The binder covered a largely hydrophobic surface of the flagellar assembly factor FliW, formed mostly by loops and short helices and bordered by acidic side chains. It was an 86-residue minibinder that laid a helix across this patch and ran a strand beside a loop near the target's C-terminus. All structures and binding outcomes here are predictions, with no measurements behind them.

Target sequence: MTTITGVPALQPITRELTFVEQGLLGFEALLRYELTVYDPETPFYWLRSLEDEQVAFVVMEPIWLLEDYDFELSEDDARLMAVTAPQDVFVLLLCTVPEEPLDMTANLLGPLVFNRHNNLGRQLILDRQRYPLRYPLFQPQDPETESPTSAAVSEPGAAS

Starting binder: NNGSKIKSTTLSLEEATKDKRVYIATIEDEDGNIVIIRIEVTKDKNGNIEVYIDYEVKGELNSSLYRRMYFVISIVVYLAKKILLQ

Backbone model:
């Protein structure tokens, strides 16, 4: 069992990634993808299928959201990916990119884990009690009171 | 500095018109350092996008906070531009 902790991911701008045995949930037959920069001014990448041009996902590295994103890699997955040490991997999170930035989420439950040396990977399913499927990138701010109308206070007394 | 864990990242939309979006983001780490960022994205009558960023730091601006600022600004600006250019 290999514990994955604090993994930095250093990716070339373009890289071919291959899922072993089956691809992403809902897209299990698609195994080969190209990872490319989504927009050079953002931390996003496109994960584009090389087997179905209409299938693409937005992904990002966990370091941008969390300092601590730790999980266990099963013995079977490590063997399939030829992972022998935690530093051999990099991690990508599937993102939902809505129209409004406030509504953006990342999938922490199902990370994409790849061996950085051979580009083989798997989508894992982590512990549902610890890892949300839709992790909001932003929490709502506490509502600013419409100036509590301390203005009301100033209106009656300040009308000097 | 040891780079404290980020405690929260909040975002609010303060102004939205067909030509202007203004957001306030607040980032706090577990040591109580805070960054408040005002992000203004506007479209002029020629369709050109202008971006104005201003921020305030309460406490120490460490590498974790700086990395989160970059992340927040990058994403918010990108998405705000898409909204304005529709």
């Amino acid at each position: 069992m290999t514990t994955i902790t604090g993994v930095p991911a250093l990716q070339p701008i373009t890289r071919e990634l291959t899922f072993v045995e089956q691809g992403l949930l809902g897209f299990e037959a698609l195994l080969r993808y190209e990872l490319t920069v989504y927009d050079p001014e953002t931390p996003f990448y496109w994960l584009r299928s090389l087997e179905d041009e209409q299938v693409a996902f937005v992904v990002m590295e966990p370091i941008w959201l969390l300092e601590d994103y730790d999980f266990e890699l099963s013995e079977d997955d490590a063997r399939l990916m030829a992972v022998t040490a935690p530093q051999d991997v990099f991690v990508l999170l599937l993102c939902t990119v809505p129209e409004e930035p406030l509504d953006m989420t990342a999938n922490l439950l199902g990370p994409l884990v790849f061996n950085r040396h051979n580009n083989l990977g798997r989508q894992l399913i982590l512990d549902r009690q610890r890892y949300p499927l839709r992790y909001p990138l932003f929490q709502p701010q506490d509502p600013e009171t419409e100036s509590p109308t301390s203005a009301a206070v100033s209106e009656p007394g300040a009308a000097s | 500095n040891n780079g404290s864990k980020i405690k929260s990242t909040t975002l609010s939309l303060e102004e939205a018109t067909k030509d202007k979006r203004v957001y306030i983001a607040t980032i706090e780490d577990e040591d109580g350092n805070i960054v408040i960022i005002r992000i203004e994205v506007t479209k002029d009558k020629n369709g050109n996008i202008e971006v104005y960023i201003d921020y305030e730091v309460k406490g120490e601006l460490n590498s974790s906070l700086y990395r989160r600022m970059y992340f927040v600004i990058s994403i918010v600006v990108y998405l705000a531009k898409k909204i304005l250019l529709q």

The first mutant was T10M, in the binder's first strand, where threonine lay against target Q139 and Q141 and hydrogen-bonded to the latter. The modelled interaction got stronger, and the swap was kept. Methionine retained both neighbours without that hydrogen bond. Some nearby bonds also went, but binder L11 gained a backbone pairing with Q141, so the strand may have settled more favourably.

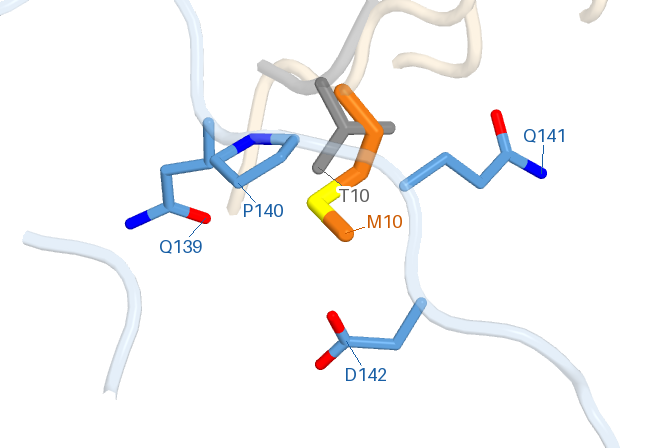
T10M, with the old side chain in gray, the new one in orange and target Q139, P140, Q141 and D142 in blue. Throughout, dashed lines are the polar contacts of just the one model drawn; only those that persist from model to model count as bonds in the text.

On that background, I6F changed a binder loop residue that rested on target E67. This mutant was predicted to bind far more weakly. Phenylalanine hardly reached E67, and binder R68 lost its salt bridge to the same glutamate. The ring probably fitted poorly where isoleucine had helped hold E67 in place.

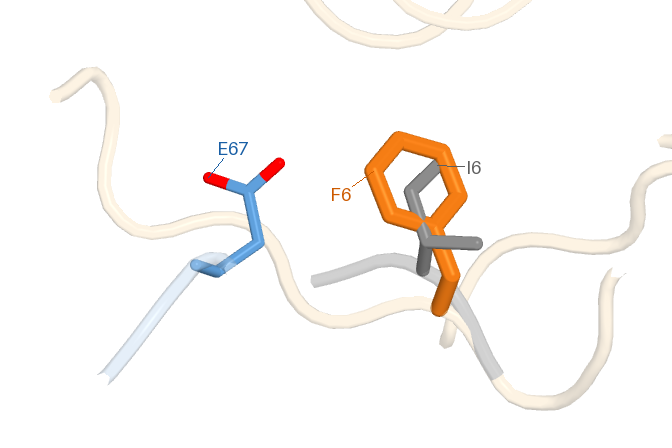
I6F beside target E67, with the old binder laid onto the new pose.

In the binder's helix, R67L replaced an arginine that leaned on target I63 and W64. The computed interaction got weaker. Leucine only grazed W64, and the salt bridges from binder K5 and R68 to target D68 and E67 disappeared. Arginine's length and charge likely suited this acidic border better.

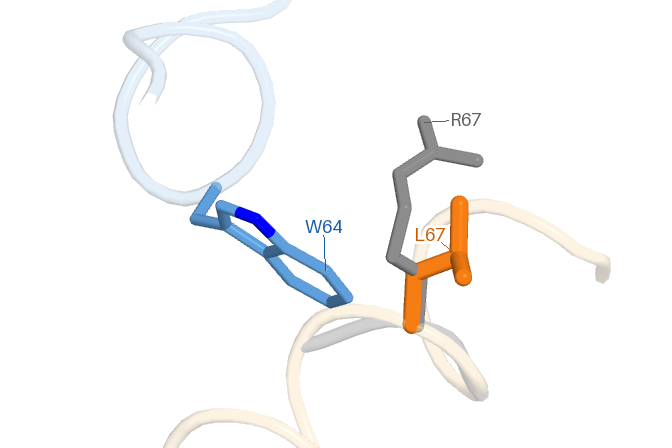
R67L near target W64, with the old binder superimposed on the new pose.

The next mutant combined I75L and I83V in the helix. Binder I75 had sat against target F44, L137 and F138, and I83 against target E99 and E100. Predicted binding became much weaker. No reliable pose emerged, so there were no new contacts to interpret, and neither of these conservative swaps could be blamed alone.

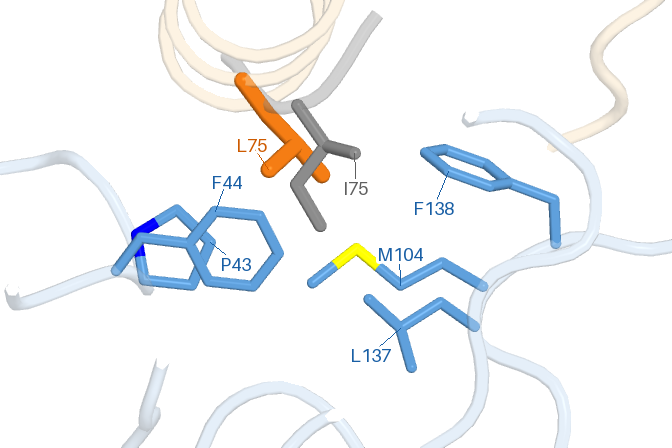
I75L with target P43, F44, M104, L137 and F138.

S74L exchanged a helix serine that hydrogen-bonded to the backbone of target E41 and touched T42. The result was a weaker modelled interaction. Leucine merely brushed E41, and its side chain cannot form a hydrogen bond, so it seems to have given up a polar contact for little packing in return.

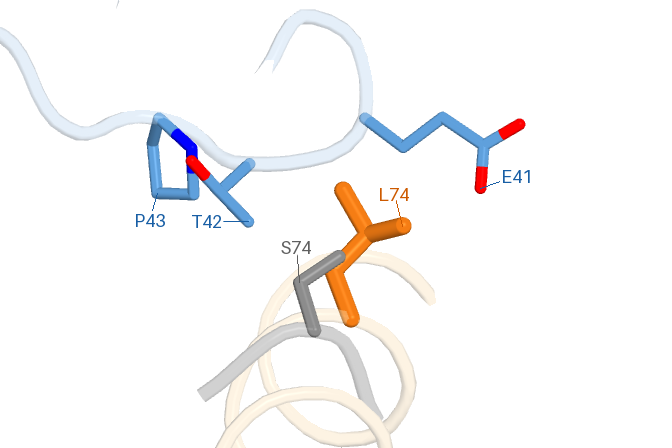
S74L next to target E41, T42 and P43.

S8K and L79F came together. On the binder's strand, S8 had only skimmed target Q139, while L79 in the helix rested on target P101. The pair was predicted to bind far more tightly and joined M10 in the best design so far. Lysine made a salt bridge with target D142, and phenylalanine nestled among target Y38, F44, V97, P101 and M104. A better-filled hydrophobic pocket and a new charge pair could both have helped, though their shares were not separated.

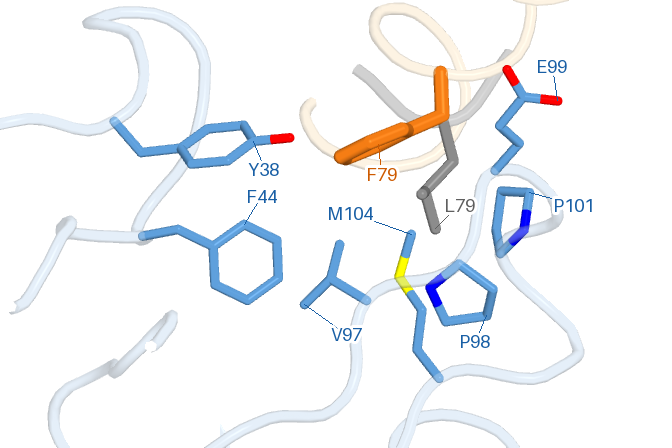
L79F among target Y38, F44, V97, P101 and M104.

Then came S12I with I83Y, replacing a strand serine that touched target Q141 and a helix isoleucine that touched target E99. The modelled interaction weakened sharply. Binder I12 still met Q141, but Y83 found no lasting partner, and hydrogen bonds from the binder's I24 backbone to Q141 and from its Q86 to E99 were lost. Extra bulk at either site may have disturbed these neighbours.

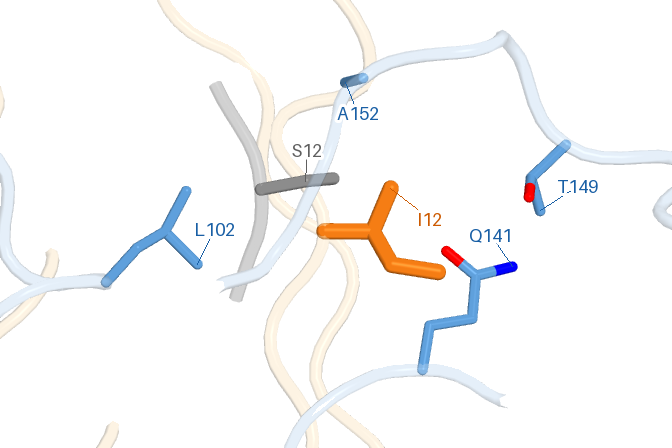
S12I with target L102, Q141, T149 and A152.

S64H altered a serine early in the binder's helix that was scarcely in contact with target E67. This mutant was predicted to bind more tightly, and the swap was carried forward with K8, M10 and F79. Histidine lay against E67, and binder R67 picked up a contact with target I63. The larger polar side chain probably spanned a gap that serine left open.

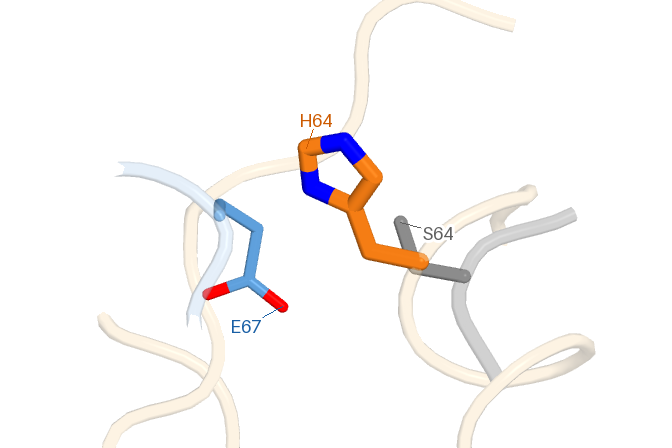
S64H alongside target E67.

Back on the strand, L13R replaced a leucine in marginal contact with target E100 and L102. Predicted binding was essentially unchanged, and leucine stayed. Arginine did reach E100 and formed a salt bridge, but the cost of ordering and desolvating a flexible charged side chain may have cancelled the gain.

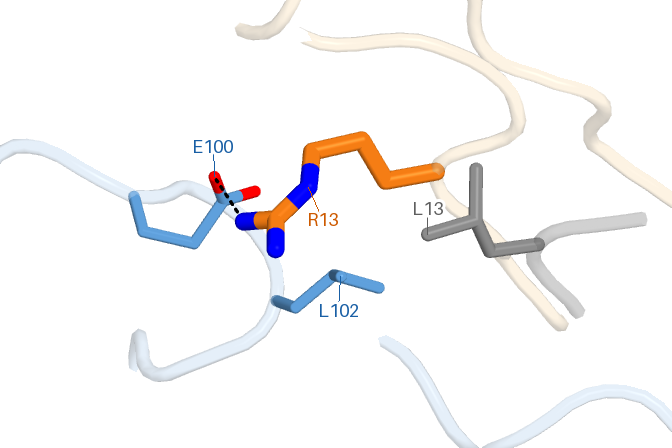
L13R near target E100 and L102.

Another mutant paired L13K at that lightly engaged position with I6P, where isoleucine had touched target E67 and hydrogen-bonded to it through the backbone. The computed interaction got much weaker. Lysine bridged to target E100, but the binder shifted and its K8 lost the salt bridge to target D142. Proline still touched E67, without the hydrogen bond. Its lack of a backbone NH is a plausible cause, although neither swap was tried alone.

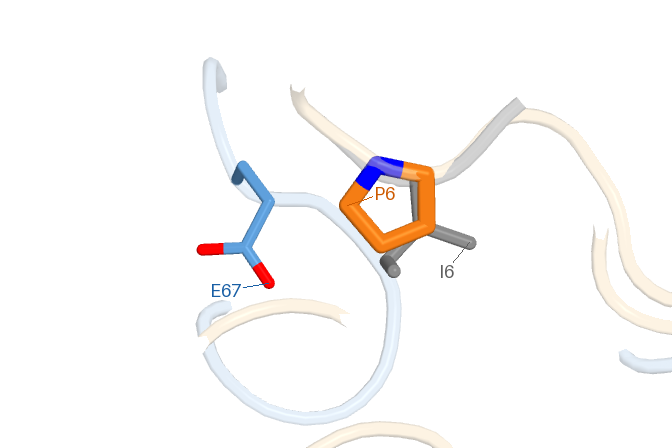
I6P beside target E67.

F71L and F79M changed aromatic residues of the binder's helix. F71 had been surrounded by target P43, M60, W64, L65, L137 and F138, and F79 occupied the pocket lined by target Y38, F44 and P101. Together they were predicted to make binding far weaker. In a shifted pose, L71 reached only W64, while M79 left Y38 and F44 and lay along the target stretch from V97 to M104. Aliphatic side chains apparently could not reproduce the rings' broad packing.

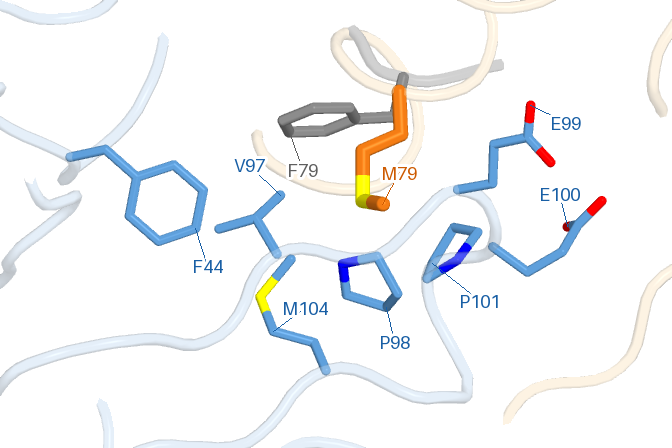
F79M among target F44, V97, P98, E100, P101 and M104.

L11H addressed a strand leucine that sat against target L102 and F138 and paired its backbone with Q139. The modelled interaction became far weaker, and the binder could not be placed with confidence. With no contacts to read, one can only suspect that a polar ring was a poor match for those hydrophobic neighbours.

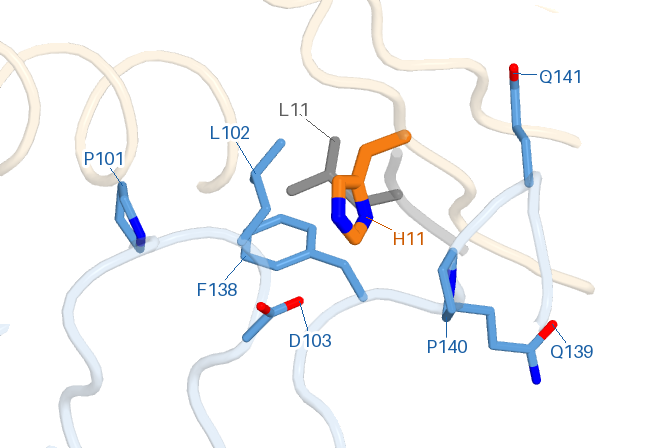
L11H with target L102, D103, F138 and Q139.

L11Y put tyrosine at the same site between target L102 and F138. It too was predicted to bind much more weakly. Tyrosine kept both contacts and hydrogen-bonded to target D103, but the pose moved, the backbone pairing with Q139 broke, and binder K8 and M10 lost contacts along that target loop. Taken with histidine, this suggested that a polar aromatic side chain could not seat the strand as leucine did.

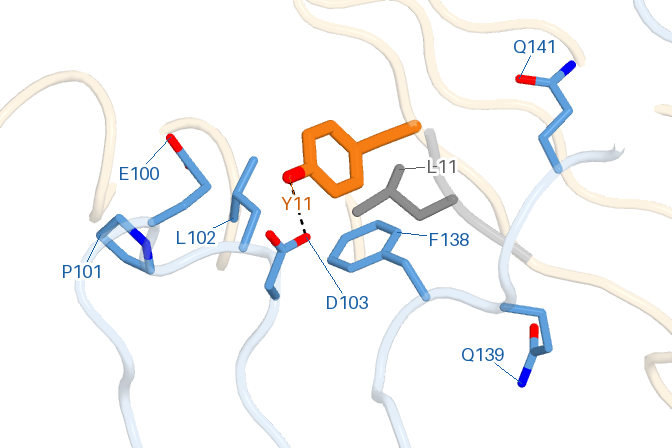
L11Y amid target L102, D103, F138 and Q139.

R68H replaced a helix arginine that hydrogen-bonded to the backbones of target W64 and L65, lay against L65 and formed a salt bridge with E67. A far weaker interaction was predicted. Histidine made only glancing contact with W64, the binder moved, and its I6 and K8 let go of target E67 and D142. Shorter and mostly neutral, histidine presumably could not sustain arginine's polar network.

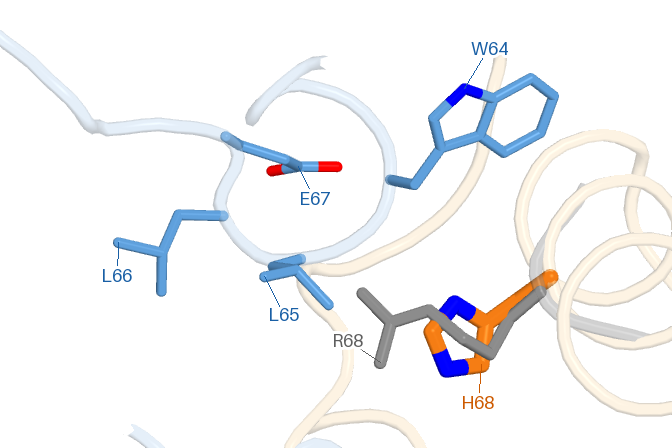
R68H with target W64, L65, L66 and E67.

F71V was combined with Y78F, both in the helix. Binder F71 filled the hollow around target M60, W64 and F138, and Y78 lay on target Y38, D39 and T42. The modelled interaction got weaker. The pose shifted and valine held only W64, whereas F78 kept tyrosine's neighbours and added target F44. Lost packing at position 71 seemed the likelier cause, echoing the leucine mutant, but neither mutant isolated it.

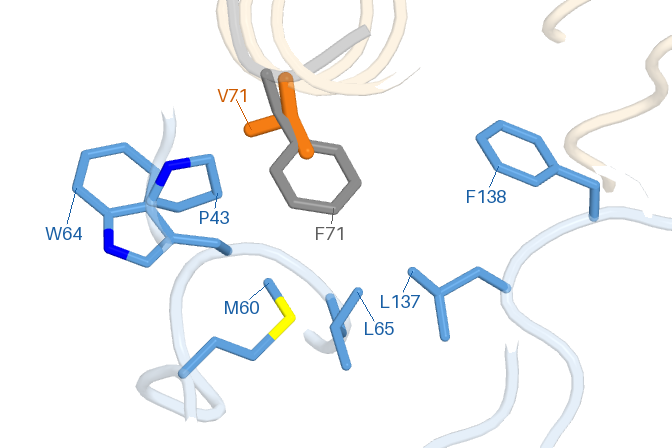
F71V among target P43, M60, W64, L65, L137 and F138.

The best design overall carried S8K, T10M, S64H and L79F, and was predicted to bind far more tightly than the starting binder, in a confidently modelled pose.

Final binder: NNGSKIKKTMLSLEEATKDKRVYIATIEDEDGNIVIIRIEVTKDKNGNIEVYIDYEVKGELNSHLYRRMYFVISIVVYFAKKILLQ

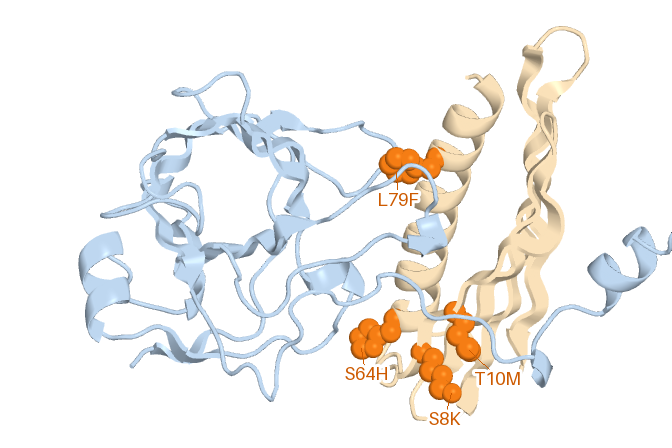
The whole final complex, with the target in pale blue, the binder in pale orange and the side chains that differ from the start as orange spheres.

Against FliW, the predictions favoured a binder helix with a well-fitted hydrophobic face: phenylalanines at 71 and 79, with isoleucines retained at 75 and 83, though all of these were tested only in paired swaps. Around that face they favoured polar side chains of the right reach, with binder H64, R67 and R68 along the target segment from I63 to E67, and a small serine at 74. In the binder's loop and strand they favoured isoleucine at 6, methionine at 10 and leucine at 11, with backbone hydrogen bonds intact and possibly help from lysine at 8 facing target D142.

The predictions argued against phenylalanine and probably proline at binder position 6, polar rings at 11, leucine at 74, shorter replacements for the arginines at 67 and 68, and enlarging 12 and 83 together. An added salt bridge at 13 brought no predicted gain by itself, and new contacts seemed most useful when they left the binder seated as it was.